# Designing a nanobody against a RelE/ParE family toxin

The target is a type II toxin-antitoxin system RelE/ParE family toxin.

Target sequence: MAKITIKPQALSQFDEIVKSVIEFTGFETSGIRLQSDIFDKIEQIAFMPLSGRAREDGTRETFVRRYRIVYDYDRQADEVIILAIIHSSRLYPRL

Starting nanobody, numbered sequentially along the chain: QVQLVESGGGVVQPGRSLRLSCAASGSIGLYNIIGWYRQAPGKQRELVASINIVRGTINYADSVKGRFTISRDNSKNTMYLQMNSLKPEDTAVYYCYAAPPSSGYYVEGEPNIYWGQGTQVTVSS

In silico complex, binder last:
Amino acid sequence: MAKITIKPQALSQFDEIVKSVIEFTGFETSGIRLQSDIFDKIEQIAFMPLSGRAREDGTRETFVRRYRIVYDYDRQADEVIILAIIHSSRLYPRL
Amino acid sequence: QVQLVESGGGVVQPGRSLRLSCAASGSIGLYNIIGWYRQAPGKQRELVASINIVRGTINYADSVKGRFTISRDNSKNTMYLQMNSLKPEDTAVYYCYAAPPSSGYYVEGEPNIYWGQGTQVTVSS
Repeated sequence: MAKITIKPQALSQFDEIVKSVIEFTGFETSGIRLQSDIFDKIEQIAFMPLSGRAREDGTRETFVRRYRIVYDYDRQADEVIILAIIHSSRLYPRL
Repeated sequence: QVQLVESGGGVVQPGRSLRLSCAASGSIGLYNIIGWYRQAPGKQRELVASINIVRGTINYADSVKGRFTISRDNSKNTMYLQMNSLKPEDTAVYYCYAAPPSSGYYVEGEPNIYWGQGTQVTVSS
């Protein structure tokens, strides 16, 4: 399994997504289930780093529920870098 | 950023009980291992109890099994350590902590482990 580095923006986005789901549904358990699903997907990425769809900018993306995980893979370090976790309808902003 | 605030420490006689609380704020999703470490004077910090809040897995140090219980109140984002049958050997500073599920996780610009400030537990006659 590759090492996983989480960028601060991705962490903040993940937290806001979980908070929003709890607020929308009214149930804490909806947030826990979402956390589990996103965490499982991140582990899948670490197991198979090249499985995500390649983007034009050289990053990769994959999906869990209605969310997009944008990541980079450093082959020499065997490291997955999670760049963003956003709703699938949103554009990933350029640097 | 996770902020952790402990409470509930104090001075008690052997055989008595204490309940420690740890309130968490901020981003907790990727820091899904929460629990307690303790450090007695002159000793290394040691794991007491932990819970994986996503998987529900709980671990205890052998020295506290059967006496201590970790639990969580999901609605308050608070966890507890119920410490029963306290012994003088349990005297330590107790730290709440939050960590990623494995050593292979890093959050850039954040510590690998978030620590609370600690709460003193003293068990003496």

All structures and effects on binding described here come from computational prediction, not from experiment.

## CDR3 and its neighbouring loops

What happens when binder CDR3 receives G104->Y and Y106->G? Predicted binding is about the same, so the starting design remains the incumbent, the best design so far. Both positions keep their backbone hydrogen bonds to the target strand, 104 with I4 and 106 with I4 and I6, while Y104 adds packing on target M1. Strand pairing evidently survives these side-chain changes.

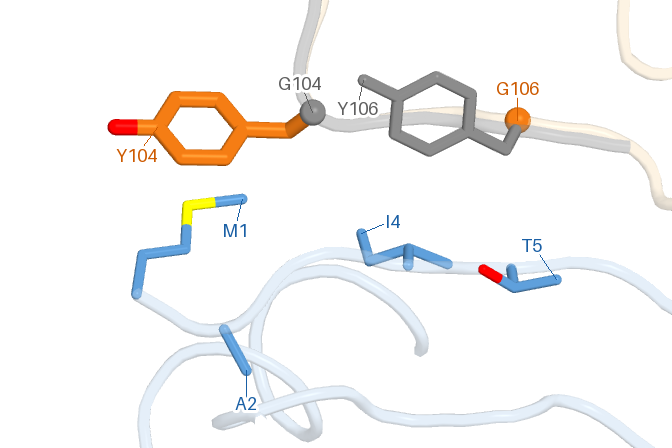
G104->Y and Y106->G beside target M1, I4 and T5, with old side chains gray, new ones orange and target residues blue. The close-ups each come from a single predicted structure, whose polar contacts are dashed; the text goes by what most predictions agree on, which may be fewer bonds.

How does a mutant with I53->T in CDR2 and Y105->H in CDR3 fare? It is predicted to weaken binding and cannot be placed reliably. Binder I53 only grazes target I32, whereas Y105 rests on target I4 and F39. A smaller, more polar ring may suit that hydrophobic surface poorly, though neither substitution is isolated.

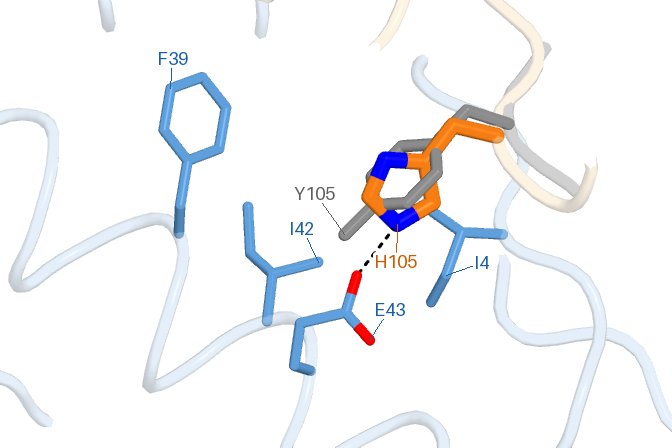
Y105->H near target I4, F39, I42 and E43.

What do L30->T and Y31->H do in CDR1? The modelled interface deteriorates sharply, leaving no dependable pose. Binder Y31 has no consistent target contact, but L30 sits against target I6, L11 and F14. The likelier cause is that short, polar threonine cannot fill this greasy patch.

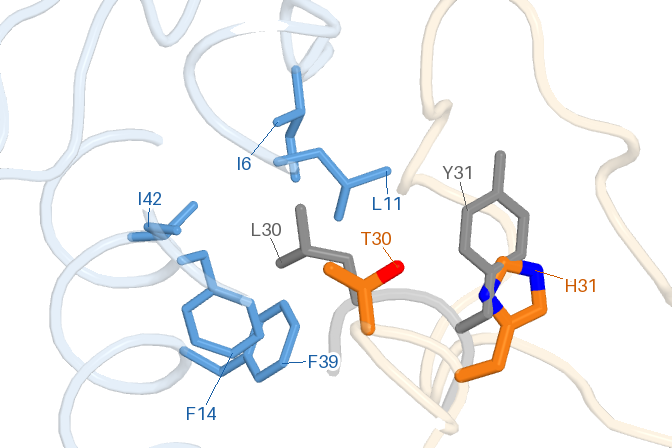
L30->T and Y31->H, with target I6, L11, F14 and F39.

What follows from N32->E in CDR1 with P101->Y in CDR3? The result is a predicted loss, with uncertain placement of the binder. In the incumbent, P101 packs on target F39 and N32 brushes it. Either a charge beside that ring or the loss of proline's rigidity could be responsible.

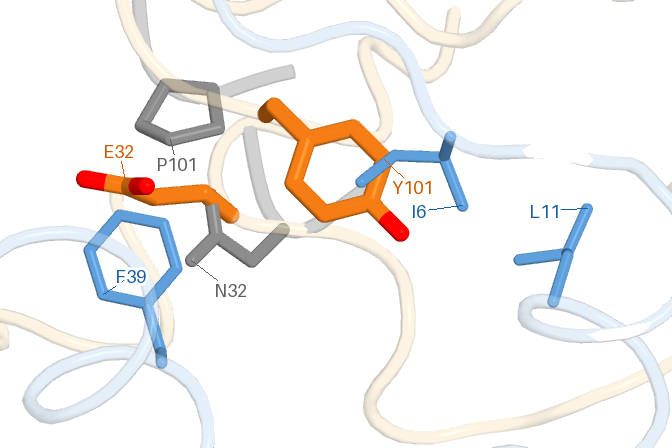
N32->E and P101->Y overlaid on the earlier design's pose, near target I6, L11 and F39.

How does G26->N in CDR1 combine with Y105->K? The pair is predicted to destabilize the complex severely, and no trustworthy pose emerges. Binder G26 makes no lasting contact, so suspicion falls on replacing the ring against target I4 and F39 with a flexible, charged chain. Losing glycine could also strain CDR1.

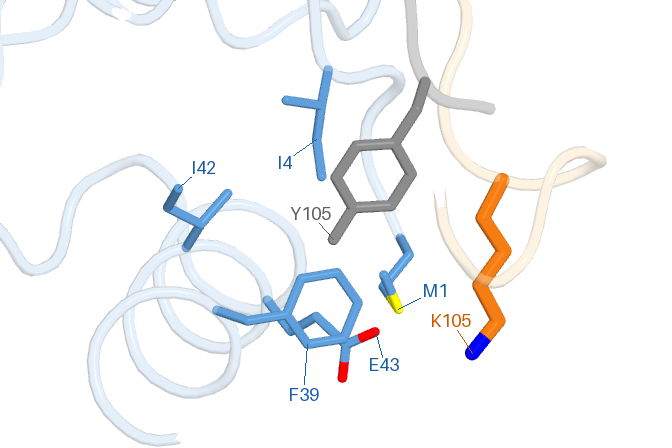
Y105->K overlaid on the earlier design's pose, near target I4, F39, I42 and E43.

## Along the target's N-terminal strand

What does G104->R do alone? It brings a large predicted gain, and this mutant becomes the incumbent. Binder R104 retains the backbone bond to target I4 and adds packing on M1. Binder Y105 and E110 also gain contacts with target E43 and L11, respectively, while V107 leaves target I6. Replacing flexible glycine plausibly steadies the paired strand while covering more surface.

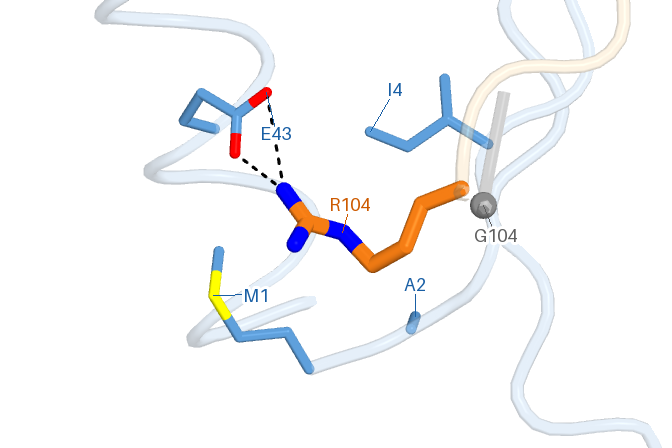
G104->R with target M1, A2, I4 and E43.

What is the effect of Y105->W on this new incumbent? Predicted binding hardly changes, and tyrosine stays. Like tyrosine, tryptophan packs on target I4, F39, I42 and E43 and hydrogen bonds to E43; it also reaches I6. Both large rings with a hydrogen-bond donor appear to fit.

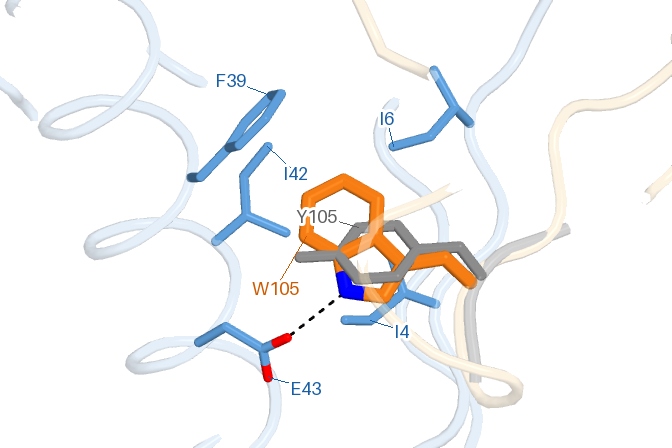
Y105->W among target I4, I6, F39, I42 and E43.

And the same substitution next door, Y106->W? This is predicted to impair binding and is dropped. Either residue pairs with the backbone of target I4 and I6 and packs on T5, and binder V107 even regains target I6. The contacts do not explain the loss.

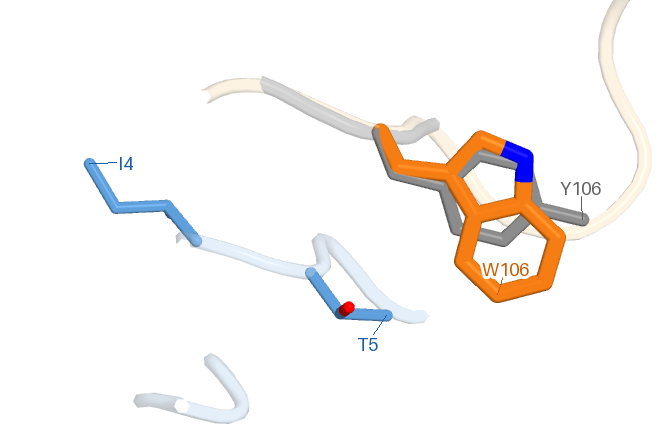
Y106->W beside target I4 and T5.

## The helical face and the adjoining strand

How does S27->A in CDR1 perform with V54->I in CDR2? The modelled interface is essentially unchanged, and the incumbent stands. Binder A27 still touches target D15 but gives up serine's hydrogen bond. Binder I54 extends valine's packing on target Q35 and S36 to I32 and F39. The changes may offset each other, or both may matter little.

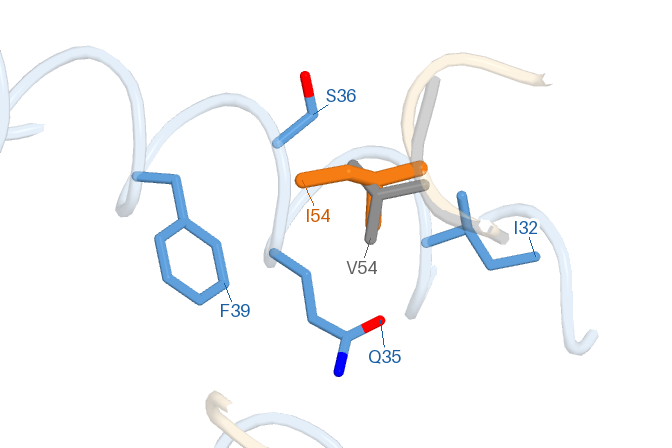
V54->I against target I32, Q35, S36 and F39.

What if S27->A is paired with V54->H instead? Now the modelled interface deteriorates. Binder H54 hydrogen bonds to target S36 and D40 and touches F39 but leaves Q35, and binder Y105 loses target I42. Because both mutants carry A27, the difference points to position 54, where aliphatic packing seems worth more than new polar bonds.

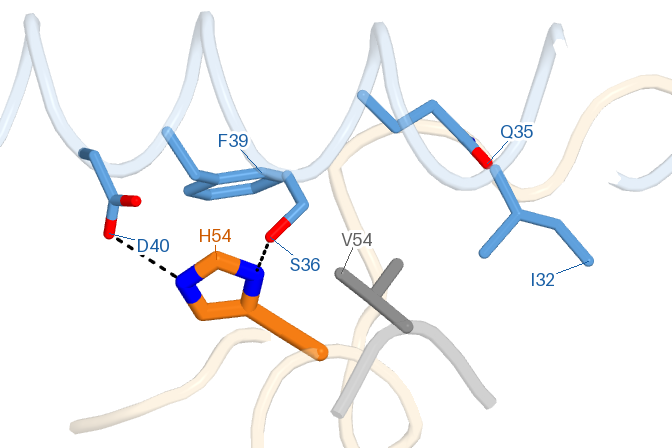
V54->H with target I32, Q35, S36, F39 and D40.

What comes of two CDR1 arginines, S27->R and N32->R? They are predicted to weaken binding. Binder R27 turns the hydrogen bond with target D15 into a salt bridge and reaches L11, while R32 keeps target F39 and bonds to Q35. However, binder Y105 loses its packing on target E43. The cost of confining two long, charged chains may outweigh their new bonds.

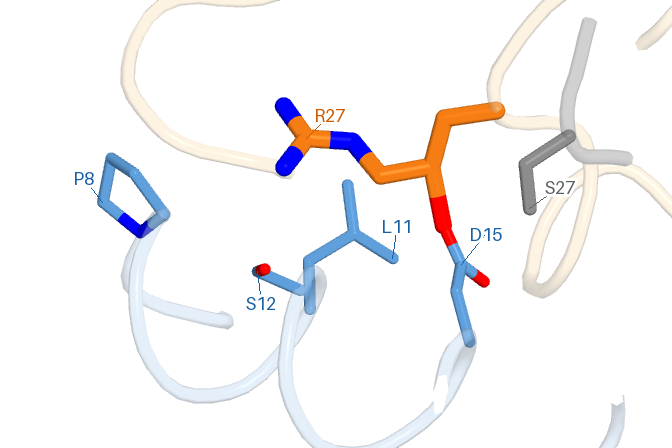
S27->R near target P8, L11, S12 and D15.

How do R104->W and Y105->F fare in CDR3? Together they give a large predicted loss. Binder W104 keeps the strand pairing and spreads from target M1 onto I4 and E43. Binder F105 gains target I6 but loses I42 and, lacking a hydroxyl, the hydrogen bond to E43. The missing donor or crowding by tryptophan could be at fault.

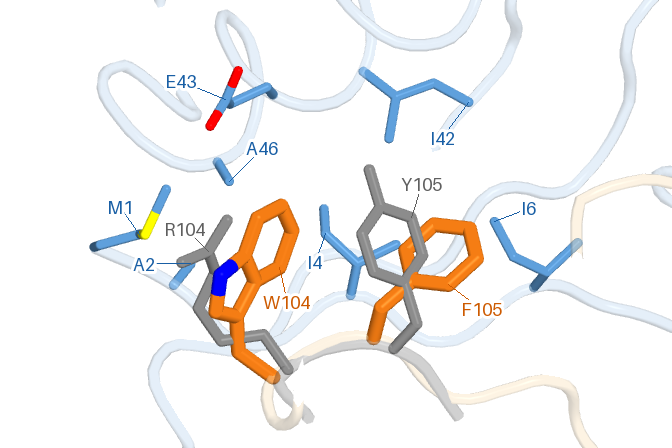
R104->W and Y105->F with target M1, I4, I6, I42 and E43.

What about S27->D with L30->S in CDR1? This mutant is predicted to destabilize the complex greatly. Binder D27 puts a negative charge beside target D15, replacing a hydrogen bond. Binder S30 scarcely reaches target I6, L11 and F39, on which leucine packs. Repulsion and an underfilled hydrophobic patch may both contribute.

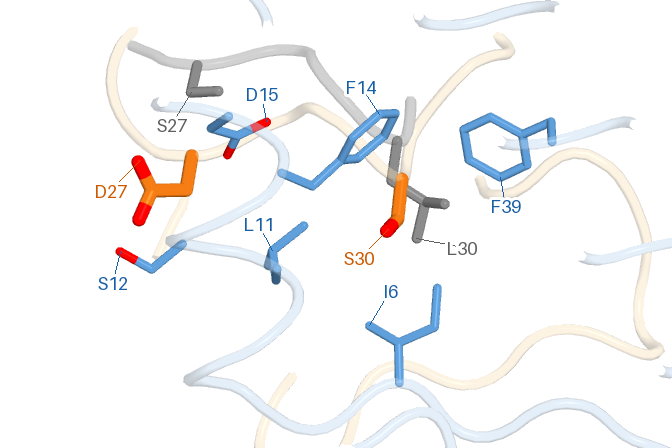
S27->D and L30->S near target I6, L11, F14, D15 and F39.

What results from G29->L and N32->S, also in CDR1? The modelled interface improves, and both substitutions enter the incumbent. Binder L29 keeps glycine's backbone bond to target Q35 and adds packing on F14, V18 and K19. Binder S32 touches target F39, as asparagine does. Covering more helix surface probably helps, though the pair is not separated and binder Y105 trades packing on target F39 and E43 for I6.

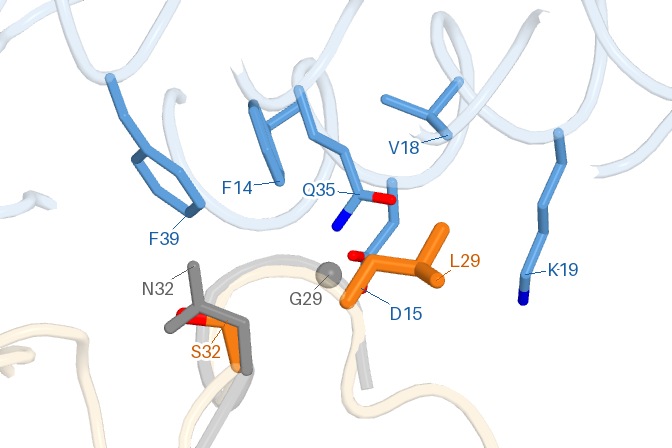
G29->L and N32->S with target F14, V18, K19, Q35 and F39.

What happens when L29->H joins Y105->W? The pair is predicted to strengthen binding and becomes the incumbent. Binder H29 retains leucine's contacts, adds packing on target D15 and Q35, and bonds to D15 through both side chain and backbone. Binder W105 restores packing on target F39 and E43. Histidine may suit a site mixing hydrophobic and acidic groups, but tryptophan, though neutral earlier, could contribute in this changed setting.

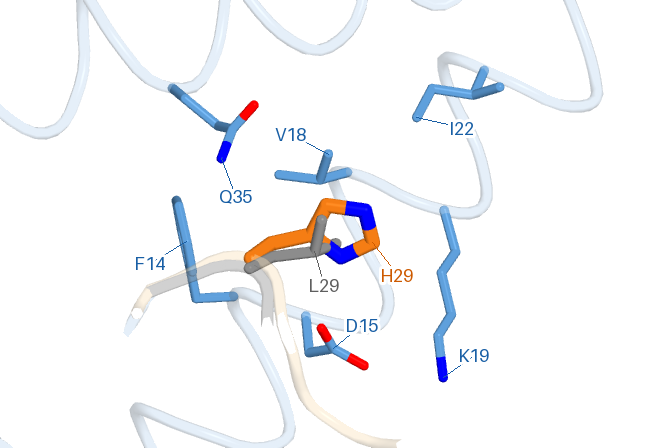
L29->H among target F14, D15, V18, K19 and Q35.

How does S32->L alone compare? It is predicted to impair binding, so serine stays. Leucine adds target Q35 to the F39 contact, but binder H29 loses its backbone bond to target D15, and binder I53 and V54 lose target I32 and F39, respectively. Extra bulk here seems to displace its neighbours.

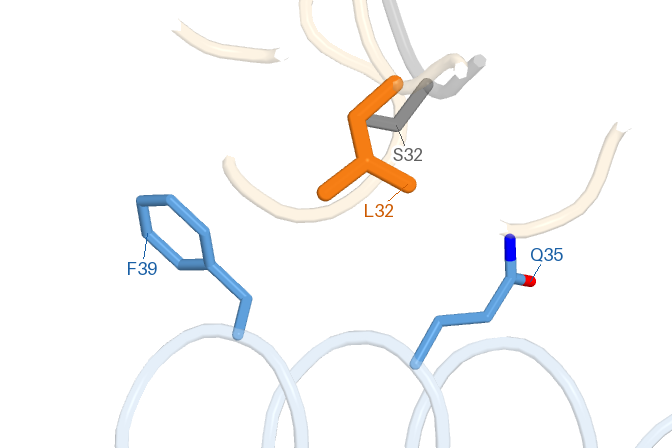
S32->L beside target Q35 and F39.

## The strand edge and the CDR1 patch

What does R104->I do in CDR3? Predicted binding stays level, and arginine is retained. In this incumbent, R104 also has a salt bridge with target E43 and a hydrogen bond to the A2 backbone. Isoleucine forfeits both, keeps the M1 contact and strand pairing, and packs on I4. Positive charge therefore appears dispensable here.

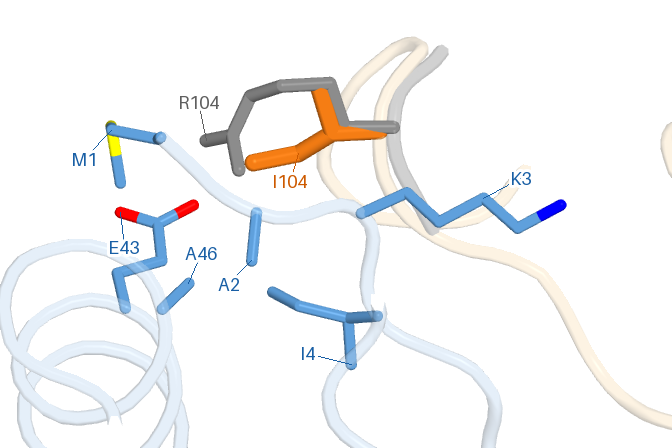
R104->I with target M1, A2, I4 and E43.

How do L30->W in CDR1 and V107->Q in CDR3 fare? There is neither a predicted gain nor a loss, so neither is kept. Binder W30 extends leucine's packing to target F39 and I42, and Q107 touches target I6 as well as L11. Meanwhile binder H29, S32 and W105 lose target F14, F39 and I6, respectively, suggesting that packing is merely redistributed.

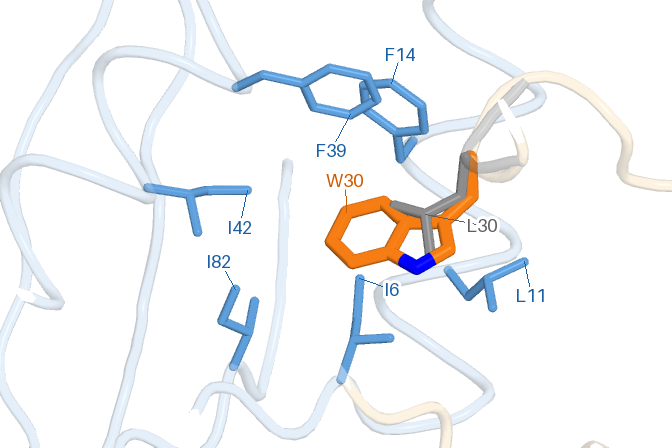
L30->W against target I6, L11, F14, F39 and I42.

What does S27->Y do together with I53->T? The modelled interface holds steady, leaving the incumbent in place. Binder Y27 reaches beyond target D15 to L11 and S12, while T53 loosens the contact with target I32. Tolerance of T53 here suggests that Y105->H drives the earlier loss of that pair, although the backgrounds differ.

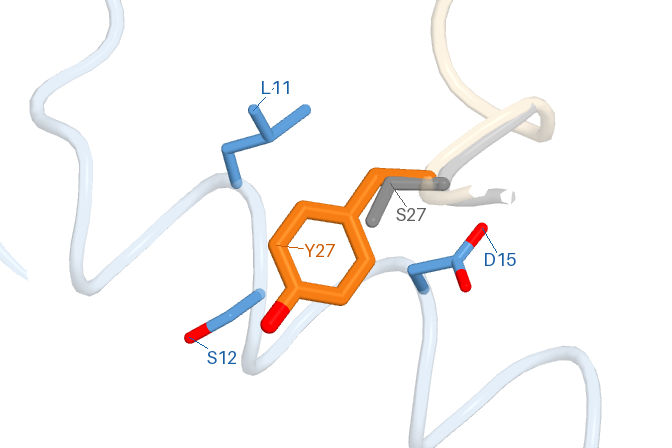
S27->Y near target L11, S12 and D15.

## The assembled interface

The best design carries G29->H, N32->S, G104->R and Y105->W. It shows a large predicted gain over the starting nanobody, with a confidently modelled interface.

Its sequence is: QVQLVESGGGVVQPGRSLRLSCAASGSIHLYSIIGWYRQAPGKQRELVASINIVRGTINYADSVKGRFTISRDNSKNTMYLQMNSLKPEDTAVYYCYAAPPSSRWYVEGEPNIYWGQGTQVTVSS

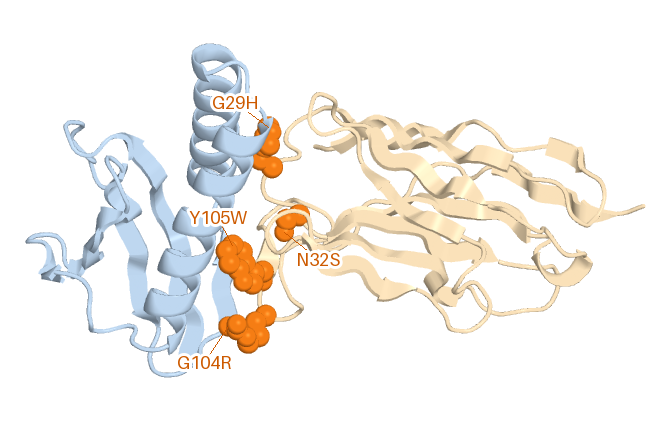
The whole final complex, with the target pale blue, the binder pale orange and side chains that differ from the start as orange spheres.

The predictions favor a CDR3 that pairs with target I4 and I6 through the backbones of binder 104, 106 and 108, with E108 forming a salt bridge to target K7. At binder 104, arginine or isoleucine serves, covering target M1. Binder 105 suits tyrosine or tryptophan, which pack around target I4, F39 and I42 and donate a hydrogen bond to E43.

In CDR1, they favor a substantial hydrophobic residue at 30 against target I6, L11 and F14, histidine at 29 to cover V18 and bond to D15, and a small residue at 32. In CDR2, valine or isoleucine suits 54, beside the retained salt bridge from binder R55 to target D40.

The models disfavor binder W106, L32 and H54. Small polar residues at 30, charges at 27 or 32, tryptophan at 104, tyrosine at 101, and histidine, lysine or phenylalanine at 105 are also suspect, though each appears only in paired substitutions. Extra contacts alone do not assure a predicted gain, especially when they cost neighbouring residues theirs.